The target was a phytocyanin domain (a cupredoxin) from Asteroideae: MTPFNFNMLMFMAMLVAPMALATQHVVGDNDGWSNPRYPEFYAEWASLHTFNVGDTLFFNFTKEAHDVAEVPQEAYDQCHTEGAKVIIKSAGAVKLTSCGAHHYISTRKGDCETHQKVALYVQPSSV

The starting binder was a nanobody (VHH), numbered sequentially along its chain: QVQLQESGGGLVQAGGSLKLSCTASGLTFSRYVMGWFRQIARKKREFVASISASGYMTNYLDSVKGRFIISRDDAKNTLYLQMNSLKPEDTAVYYCAARDLGDVYRGRPPRIYWGQGTQVTVSS

The two are predicted to dock like this:
Amino acid sequence: MTPFNFNMLMFMAMLVAPMALATQHVVGDNDGWSNPRYPEFYAEWASLHTFNVGDTLFFNFTKEAHDVAEVPQEAYDQCHTEGAKVIIKSAGAVKLTSCGAHHYISTRKGDCETHQKVALYVQPSSV
Amino acid sequence: QVQLQESGGGLVQAGGSLKLSCTASGLTFSRYVMGWFRQIARKKREFVASISASGYMTNYLDSVKGRFIISRDDAKNTLYLQMNSLKPEDTAVYYCAARDLGDVYRGRPPRIYWGQGTQVTVSS
């Protein structure tokens, strides 16, 4: 005879605990990740979003045309691509795992200089 | 000093319409992302709609899509919210908000300027 746990309230509370909402943000919406139509394009796109830890960014681009690297602010500002940490080389999602400022560029020649880059601030998750 | 002043709130029957305005001063309006938020009694302030500095991009709370239209007139330093097909659950204090696009471009923490709010009451 297998005893059943009488702590059903703890199990019920764990089973119905509210899940944190996670949002997938399609970078640039229908325009995707490309040389932007105007310099402020990705900043304006980002300005309409709230980014939380656990959200994802989807970068939609043709393989080999672009990439995505996360860089420090100085490299972002000056488009220094040397030694940049490329995180995806084909269309895909990037998960936001830490709060604070995040800076993404395309490292392909000319992309960052034409403002194919996006900065965003990730809100800390609820403690 | 940035100042935002809302107007156009009031009492309206369900199914009715209102147009909110927000006049801004102390800023270069064309450099600001503008938005509307609302606060339903004793709840957190809730996003309603936003419009980019250029006016080319908008975003809406899902429950107001197709009923509310955000717009801006940069010549008048004025933000608008056309609210159609109003429902009792739209009853709230509506706030104008402004955020510097330059801060967004640099990935800085949000700094939002707020208006004083205007009451919208939708009776059933």
């Amino acid at each position: 005879m297998t005893p059943f746990n009488f702590n059903m309230l703890m199990f019920m509370a764990m089973l119905v605990a509210p899940m944190a909402l996670a949002t997938q943000h399609v970078v640039g919406d229908n325009d995707g990740w490309s040389n932007p139509r105007y310099p402020e394009f990705y900043a304006e796109w980002a300005s309409l979003h709230t980014f939380n830890v656990g959200d994802t960014l989807f970068f939609n681009f043709t393989k080999e045309a672009h990439d995505v690297a996360e860089v420090p602010q100085e490299a972002y500002d000056q488009c220094h691509t040397e030694g940049a940490k490329v995180i995806i080389k084909s269309a895909g999602a990037v998960k936001l795992t830490s709060c604070g400022a995040h800076h993404y560029i395309s490292t392909r020649k000319g992309d960052c200089e034409t403002h194919q880059k996006v900065a965003l601030y990730v809100q800390p998750s609820s403690v | 000093q940035v100042q935002l002043q809302e107007s156009g709130g009031g009492l309206v029957q369900a199914g009715g319409s209102l147009k909110l305005s927000c006049t801004a001063s102390g800023l270069t309006f064309s450099r600001y992302v503008m938005g509307w938020f609302r606060q339903i009694a004793r709840k957190k302030r809730e996003f309603v709609a936003s419009i980019s500095a250029s006016g080319y991009m908008t975003n809406y709370l899902d429950s107001v899509k197709g009923r509310f239209i955000i717009s801006r007139d940069d010549a008048k330093n004025t933000l608008y919210l056309q609210m159609n097909s109003l429902k009792p659950e739209d009853t709230a204090v509506y706030y104008c908000a402004a955020r510097d696009l330059g801060d967004v471009y640099r990935g800085r923490p949000p700094r939002i300027y707020w208006g004083q709010g205007t009451q919208v009451t939708v009776s059933s």

All structures and binding outcomes described here were computed, and none was measured in an experiment.

The first trial changed binder Ser54 to Asp in CDR2 and Tyr105 to Leu in CDR3. Ser54 had hydrogen-bonded to target Glu44 through both side chain and backbone, while Tyr105 had rested on target Ala43 and hydrogen-bonded to Tyr76 and His115. Predicted binding was greatly reduced, and the variant could not be placed reliably on the target. An aspartate beside target Glu44 would probably be repelled, although the loss of the tyrosine may also have mattered.

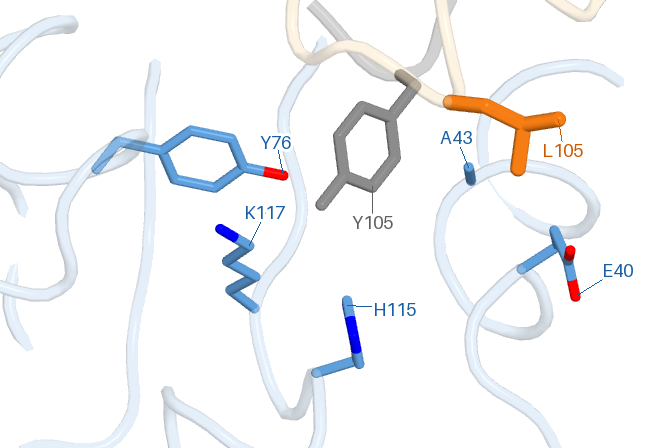
Binder Tyr105 to Leu near target Ala43, Tyr76 and His115, with the old side chain gray, the new one orange and target residues blue. The close-ups each come from a single predicted structure, whose polar contacts are dashed; the text follows the consensus of the predictions, so the two can differ.

The second trial changed Ala53 to Ser in CDR2 and Asp103 to Gln in CDR3. The Ala53 backbone had hydrogen-bonded to target Glu44, whereas Asp103 had no persistent partner. The variant ranked lower than the starting design. Ser53 only grazed Glu44, Gln103 remained unengaged, and binder Asn59 lost its hydrogen bond to target Leu48. Gains elsewhere in CDR3 apparently did not offset the disturbance.

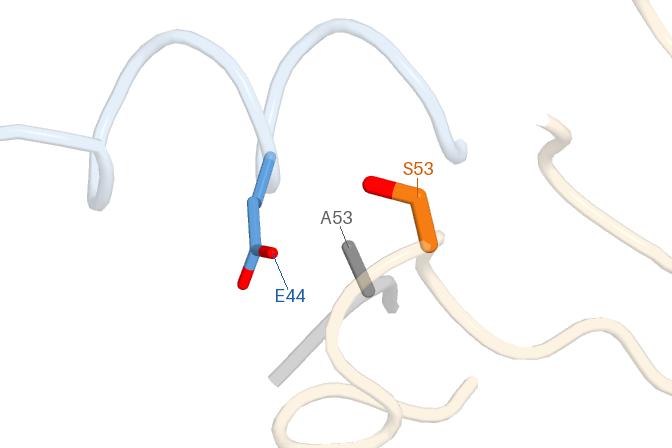
Binder Ala53 to Ser beside target Glu44.

Next came Ser52 to Phe in CDR2 and Leu101 to Ile in CDR3. Ser52 had hydrogen-bonded to target Glu44, and Leu101 had lain against target Glu40, Ala43 and Glu44. The predicted effect was strongly negative, and no dependable binding geometry emerged. Phenylalanine lacks the serine hydroxyl and may have been too bulky here, but its effect could not be separated from that of the isoleucine.

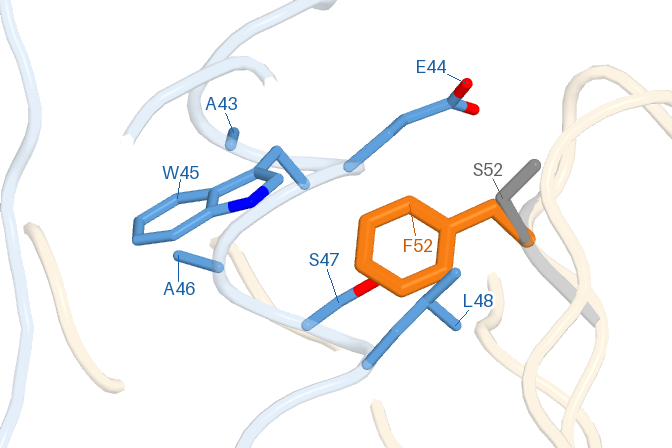
Binder Ser52 to Phe, overlaid on the earlier pose, with target Ala43 through Leu48.

The fourth trial paired Ala53 to Leu with Ser54 to Gln, replacing neighbors that had both hydrogen-bonded to target Glu44. This design ranked far lower than the start. Its position on the target was uncertain, plausibly because larger side chains kept the CDR2 turn from closing around the glutamate.

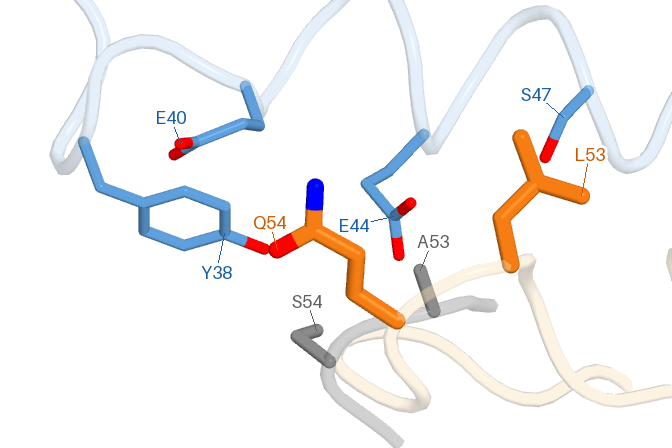
Binder Ala53 to Leu and Ser54 to Gln near target Tyr38, Glu40, Glu44 and Ser47.

Ala53 to Ser was then combined with Met57 to Ser, also in CDR2. Ala53 had bonded to target Glu44 through its backbone, and Met57 had nestled against target Phe41, Glu44, Trp45 and Leu48. The variant was predicted to bind much worse. Ser57 hydrogen-bonded to target Tyr38 instead, Ser53 scarcely reached Glu44, and binder Ser52 lost its hold on that residue. A small polar side chain probably could not cover the largely hydrophobic patch that methionine had occupied.

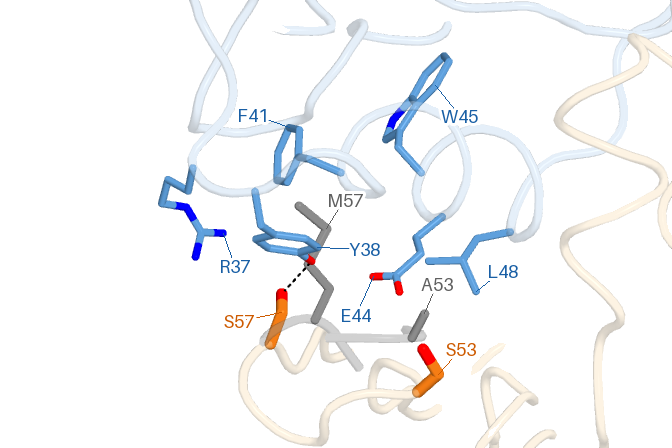
Binder Met57 to Ser and Ala53 to Ser with target Tyr38, Phe41, Glu44, Trp45 and Leu48.

The sixth trial changed Asn59 to Lys in CDR2 and Tyr105 to Arg. Asn59 had hydrogen-bonded to the backbone of target Leu48, and Tyr105 had contacted target Ala43, Tyr76 and His115. Predicted binding was improved, and this design became the running best. Arg105 formed a salt bridge with target Asp77, lay against Tyr76 and Ala119, and made a backbone hydrogen bond to His103. Lys59 still touched Leu48, while binder Arg99 gained hydrogen bonds to the target backbone at Ser47 and His49. The new charge pair was a likely contributor, although neither substitution was tested alone.

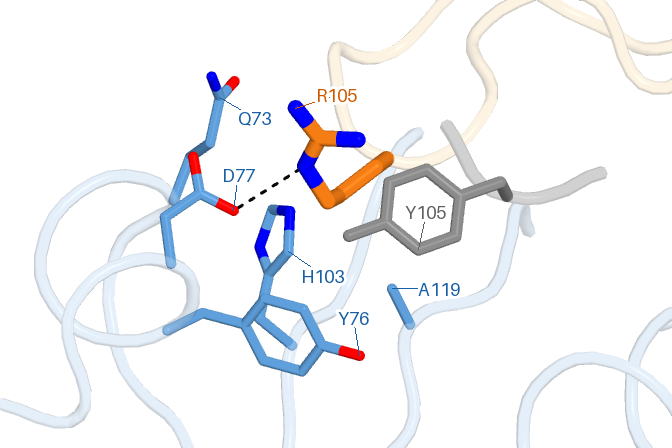
Binder Tyr105 to Arg, with the old binder overlaid on the new pose, near target Tyr76, Asp77 and His103.

On that background, the next trial changed Val33 to Ala in CDR1 and Leu101 to Trp. Both old residues had leaned on target Ser47. The variant ranked higher, and both substitutions were carried forward. Trp101 spread across target Ala46, Ser47, Phe51 and Leu120, while Ala33 only brushed Ser47 and Leu48. The indole probably buried more nonpolar surface, and the smaller alanine may have given it room.

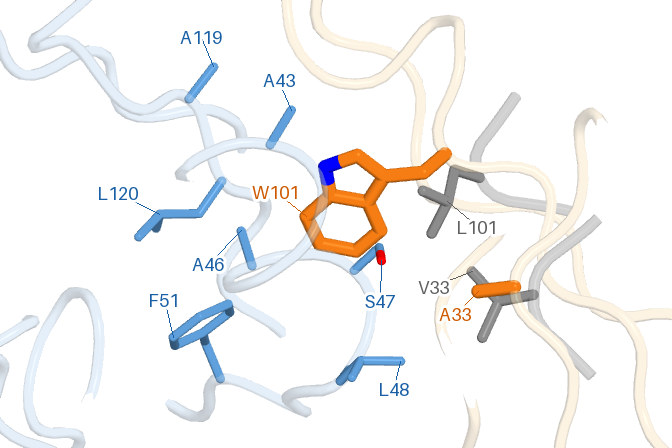
Binder Leu101 to Trp and Val33 to Ala with target Ala46, Ser47, Phe51 and Leu120.

The eighth trial made the reversions Ala33 to Val and Arg105 to Tyr. Ala33 had made only marginal contact, whereas Arg105 had engaged target Tyr76, Asp77 and His103. The predicted effect was negative. Val33 regained contact with target Ser47, but Tyr105 rested only on Ala43. This was consistent with a useful salt bridge at position 105, though valine may also have crowded binder Trp101.

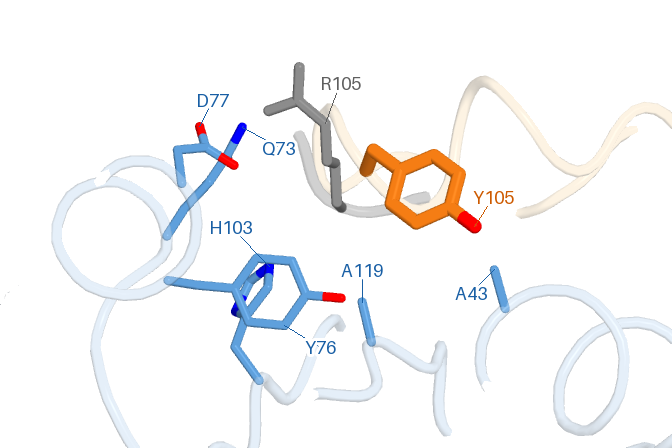
Binder Arg105 to Tyr near target Ala43, Tyr76, Asp77 and His103.

Arg106 to Tyr and Pro110 to Trp followed, both in CDR3. Arg106 had just reached target Gln73, and Pro110 had sat against target Tyr121. This design was predicted to bind worse than the running best. Tyr106 made fuller contact with Gln73, and Trp110 met target Ala46, Ser47 and His49 in place of Tyr121. Losing the proline's rigidity or its fit against the aromatic ring may have outweighed the added surface.

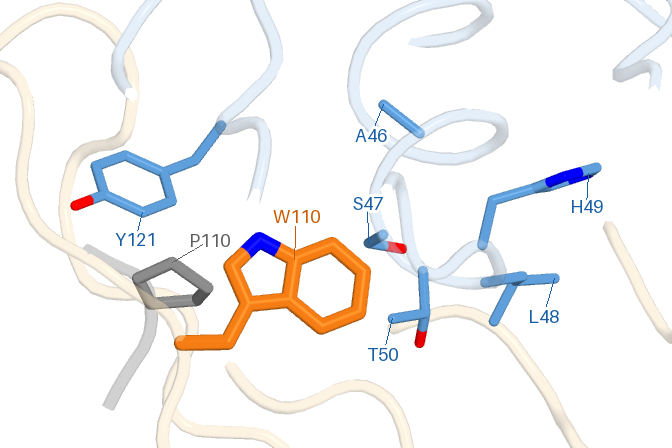
Binder Pro110 to Trp with target Ala46, Ser47, His49 and Tyr121.

The tenth trial changed Ile51 to Leu in CDR2 and Arg106 to Pro. The old residues had lightly touched target Leu48 and Gln73, respectively. Predicted binding was reduced. The binder shifted, Pro106 met target Ala101, and binder Arg105 lost its contacts with target Tyr76 and His103. Proline restricts the backbone and may have pulled the adjacent arginine out of position.

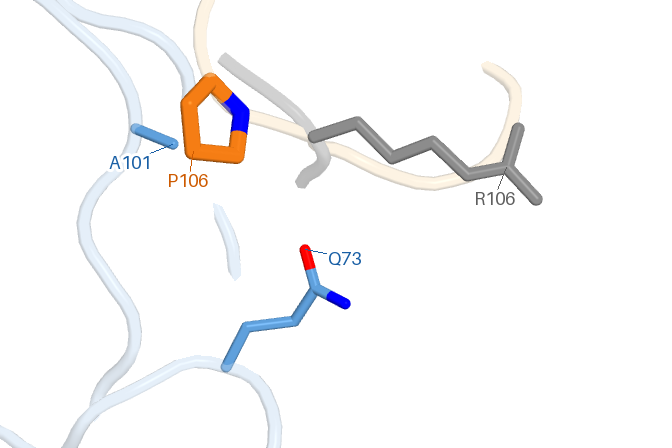
Binder Arg106 to Pro, with the old binder overlaid on the new pose, near target Gln73 and Ala101.

The next substitutions were Tyr56 to Lys in CDR2 and Ile112 to Asp in CDR3. Tyr56 had lain against target Tyr38, while Ile112 had no lasting target contact. The variant was predicted to bind better and became the running best. Lys56 kept the Tyr38 contact and added a salt bridge with target Glu40, a suitable site for a long aliphatic chain with a positive tip. Asp112 remained unengaged, making the lysine the likelier, though unproven, cause.

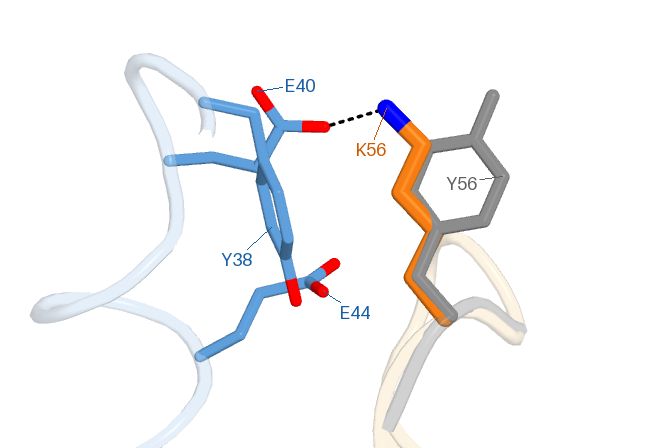
Binder Tyr56 to Lys, with the old binder overlaid on the new pose, near target Tyr38, Glu40 and Glu44.

The twelfth trial changed Ser52 to Arg and Met57 to Tyr. Ser52 had hydrogen-bonded to target Glu44, and Met57 had covered target Phe41, Glu44, Trp45 and Leu48. The design ranked far lower. Arg52 formed a salt bridge with target Asp29 and Tyr57 hydrogen-bonded to target Arg37, but the binder moved and its Lys56 lost the salt bridge with Glu40. As with the earlier phenylalanine, bulk at position 52 probably disrupted the close fit around Glu44.

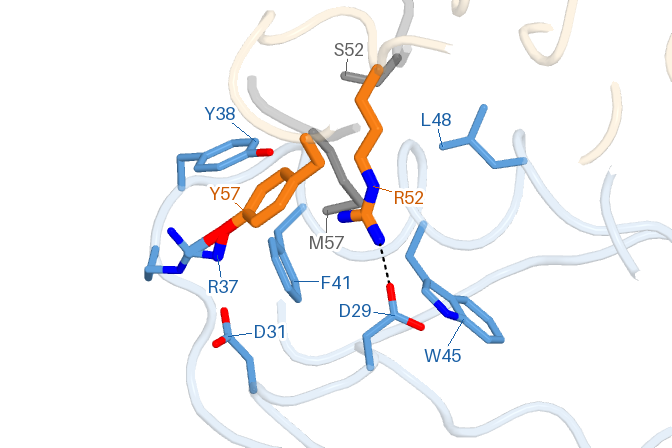
Binder Ser52 to Arg and Met57 to Tyr with target Asp29, Arg37, Phe41 and Trp45.

Met57 to Tyr was also tried with Lys59 to Asn. Met57 had occupied the same hydrophobic patch, and Lys59 had rested on target Leu48. The predicted effect was negative. Tyr57 contacted target Phe41, Trp45 and Leu48 and hydrogen-bonded to Asp29, but it no longer lay against Glu44, and Asn59 made only glancing contacts. Either the rigid ring or the shorter side chain at position 59 could have loosened the fit.

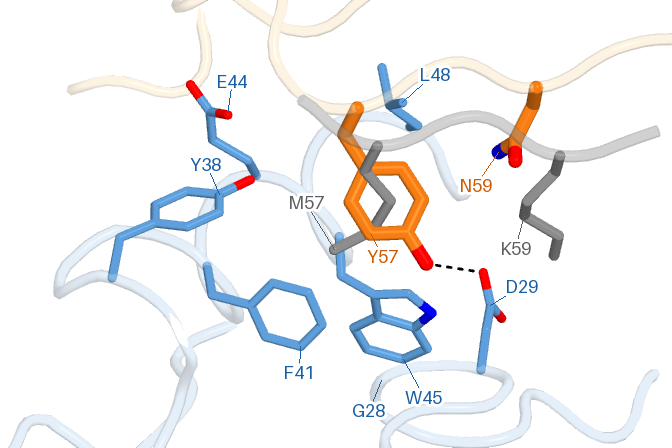
Binder Met57 to Tyr and Lys59 to Asn with target Asp29, Phe41, Trp45 and Leu48.

The fourteenth trial changed Met57 to Val and, in CDR3, Pro109 to Lys. Met57 had touched target Phe41, Glu44, Trp45 and Leu48, and Pro109 had touched target Tyr121. Predicted binding was essentially unchanged, so the running best was retained. Val57 kept Phe41 and Leu48, and Lys109 stayed against Tyr121, although binder Lys56 lost its salt bridge. A smaller hydrophobic residue at position 57 thus appeared tolerable, at least in this pairing.

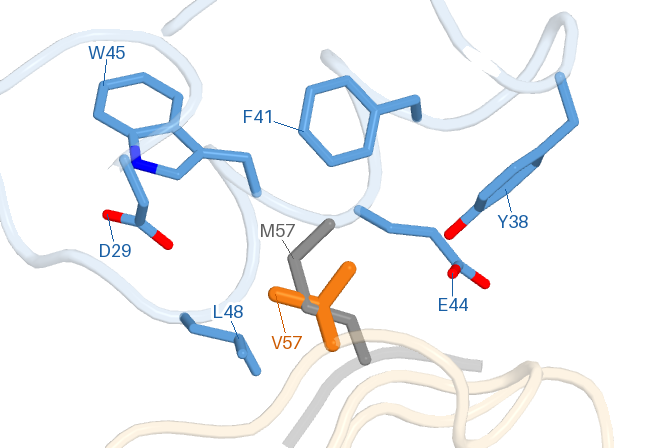
Binder Met57 to Val near target Phe41, Glu44, Trp45 and Leu48.

Ile51 to Val and Arg106 to Gln then replaced residues that had only skimmed target Leu48 and Gln73, respectively. The variant ranked about level with the running best and was not kept. The new side chains made the same faint contacts, suggesting that these positions contributed little directly and that the earlier loss with Pro106 may have arisen in the backbone.

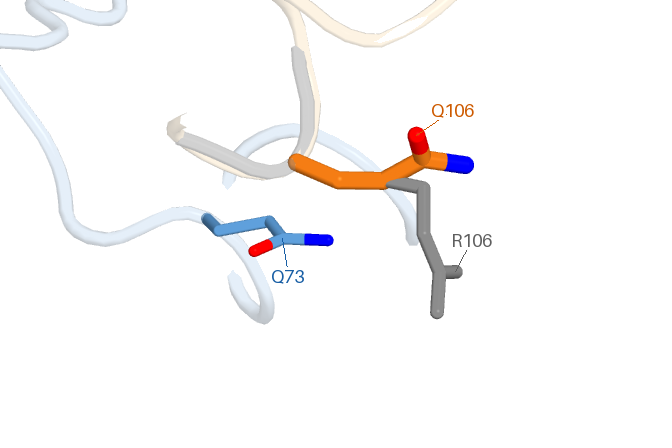
Binder Arg106 to Gln beside target Gln73.

The sixteenth trial changed Arg108 to Phe and Pro109 to Arg in CDR3. Arg108 had grazed target Tyr121, and Pro109 had rested against it. The predicted effect was roughly neutral, and neither substitution was carried forward. Phe108 remained peripheral, while Arg109 kept the Tyr121 contact and hydrogen-bonded to target Gln123. Such a bond may yield little where it competes with water.

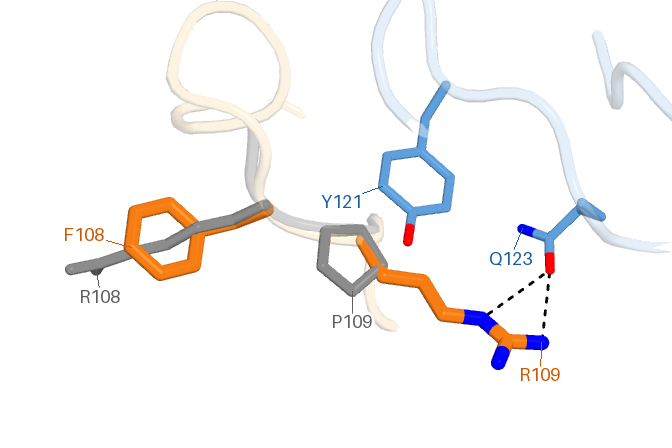
Binder Arg108 to Phe and Pro109 to Arg with target Tyr121 and Gln123.

The seventeenth trial changed Ala33 to Thr and Lys56 to Arg. Ala33 had brushed target Ser47 and Leu48, and Lys56 had engaged target Tyr38 and Glu40. The variant was predicted to bind about as well as the running best, which stayed in place. Thr33 hydrogen-bonded to Ser47 without evident benefit. Arg56 preserved both the Tyr38 contact and the salt bridge, suggesting that either basic residue could serve.

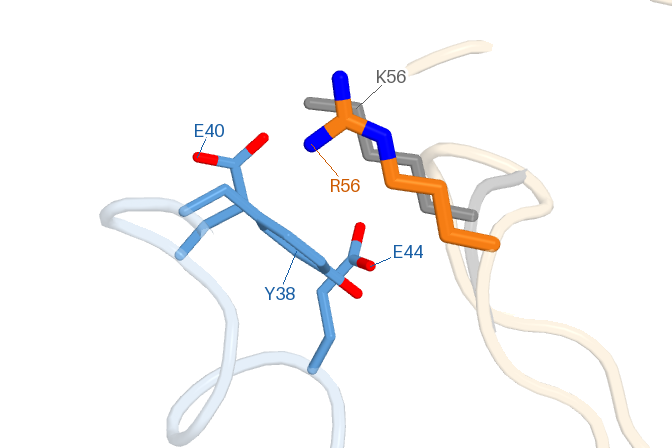
Binder Lys56 to Arg near target Tyr38, Glu40 and Glu44.

The best design overall came from the eleventh trial and carried Val33 to Ala, Tyr56 to Lys, Asn59 to Lys, Leu101 to Trp, Tyr105 to Arg and Ile112 to Asp. It ranked far higher than the start, and its interface was predicted with confidence.

Its sequence was: QVQLQESGGGLVQAGGSLKLSCTASGLTFSRYAMGWFRQIARKKREFVASISASGKMTKYLDSVKGRFIISRDDAKNTLYLQMNSLKPEDTAVYYCAARDWGDVRRGRPPRDYWGQGTQVTVSS

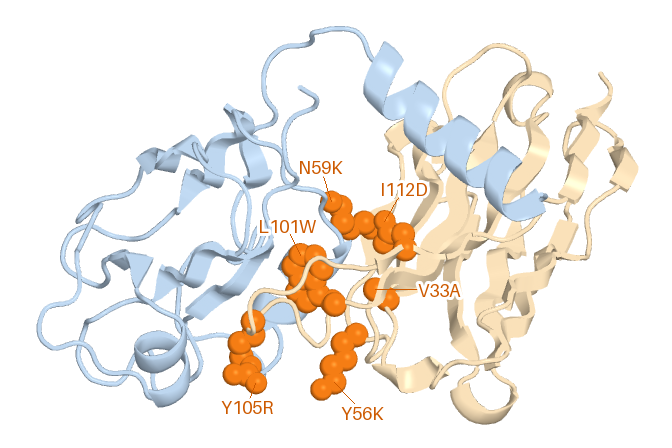
The whole final complex, with the target pale blue, the binder pale orange and side chains that differ from the start as orange spheres.

Taken together, the predictions favored a binder that held the target helix from Phe41 to Leu48 closely and supplied positive charges to nearby acidic residues. Because substitutions came in pairs, the preference at each position remained an inference. In CDR2, the favored pattern was small hydrogen-bonding serines at positions 52 and 54 for target Glu44, lysine or arginine at 56 for target Glu40, and a nonpolar methionine or valine at 57 for the patch around target Phe41 and Leu48, with binder Lys59 alongside. In CDR3, it was a large aromatic residue at 101 reaching target Phe51 and Leu120, and arginine at 105 for target Asp77. Binder Arg99 supported these by hydrogen-bonding to target His49 and Thr50, while binder Val104 and Pro110 lay against target Tyr121.

Binder positions 33, 51, 106, 108 and 109 accepted some variation without predicted gain. The predictions disfavored designs with bulky residues at 52 to 54, an acid at 54, serine at 53, serine or tyrosine at 57, proline or tyrosine at 106, or tryptophan at 110, even when those designs formed new contacts.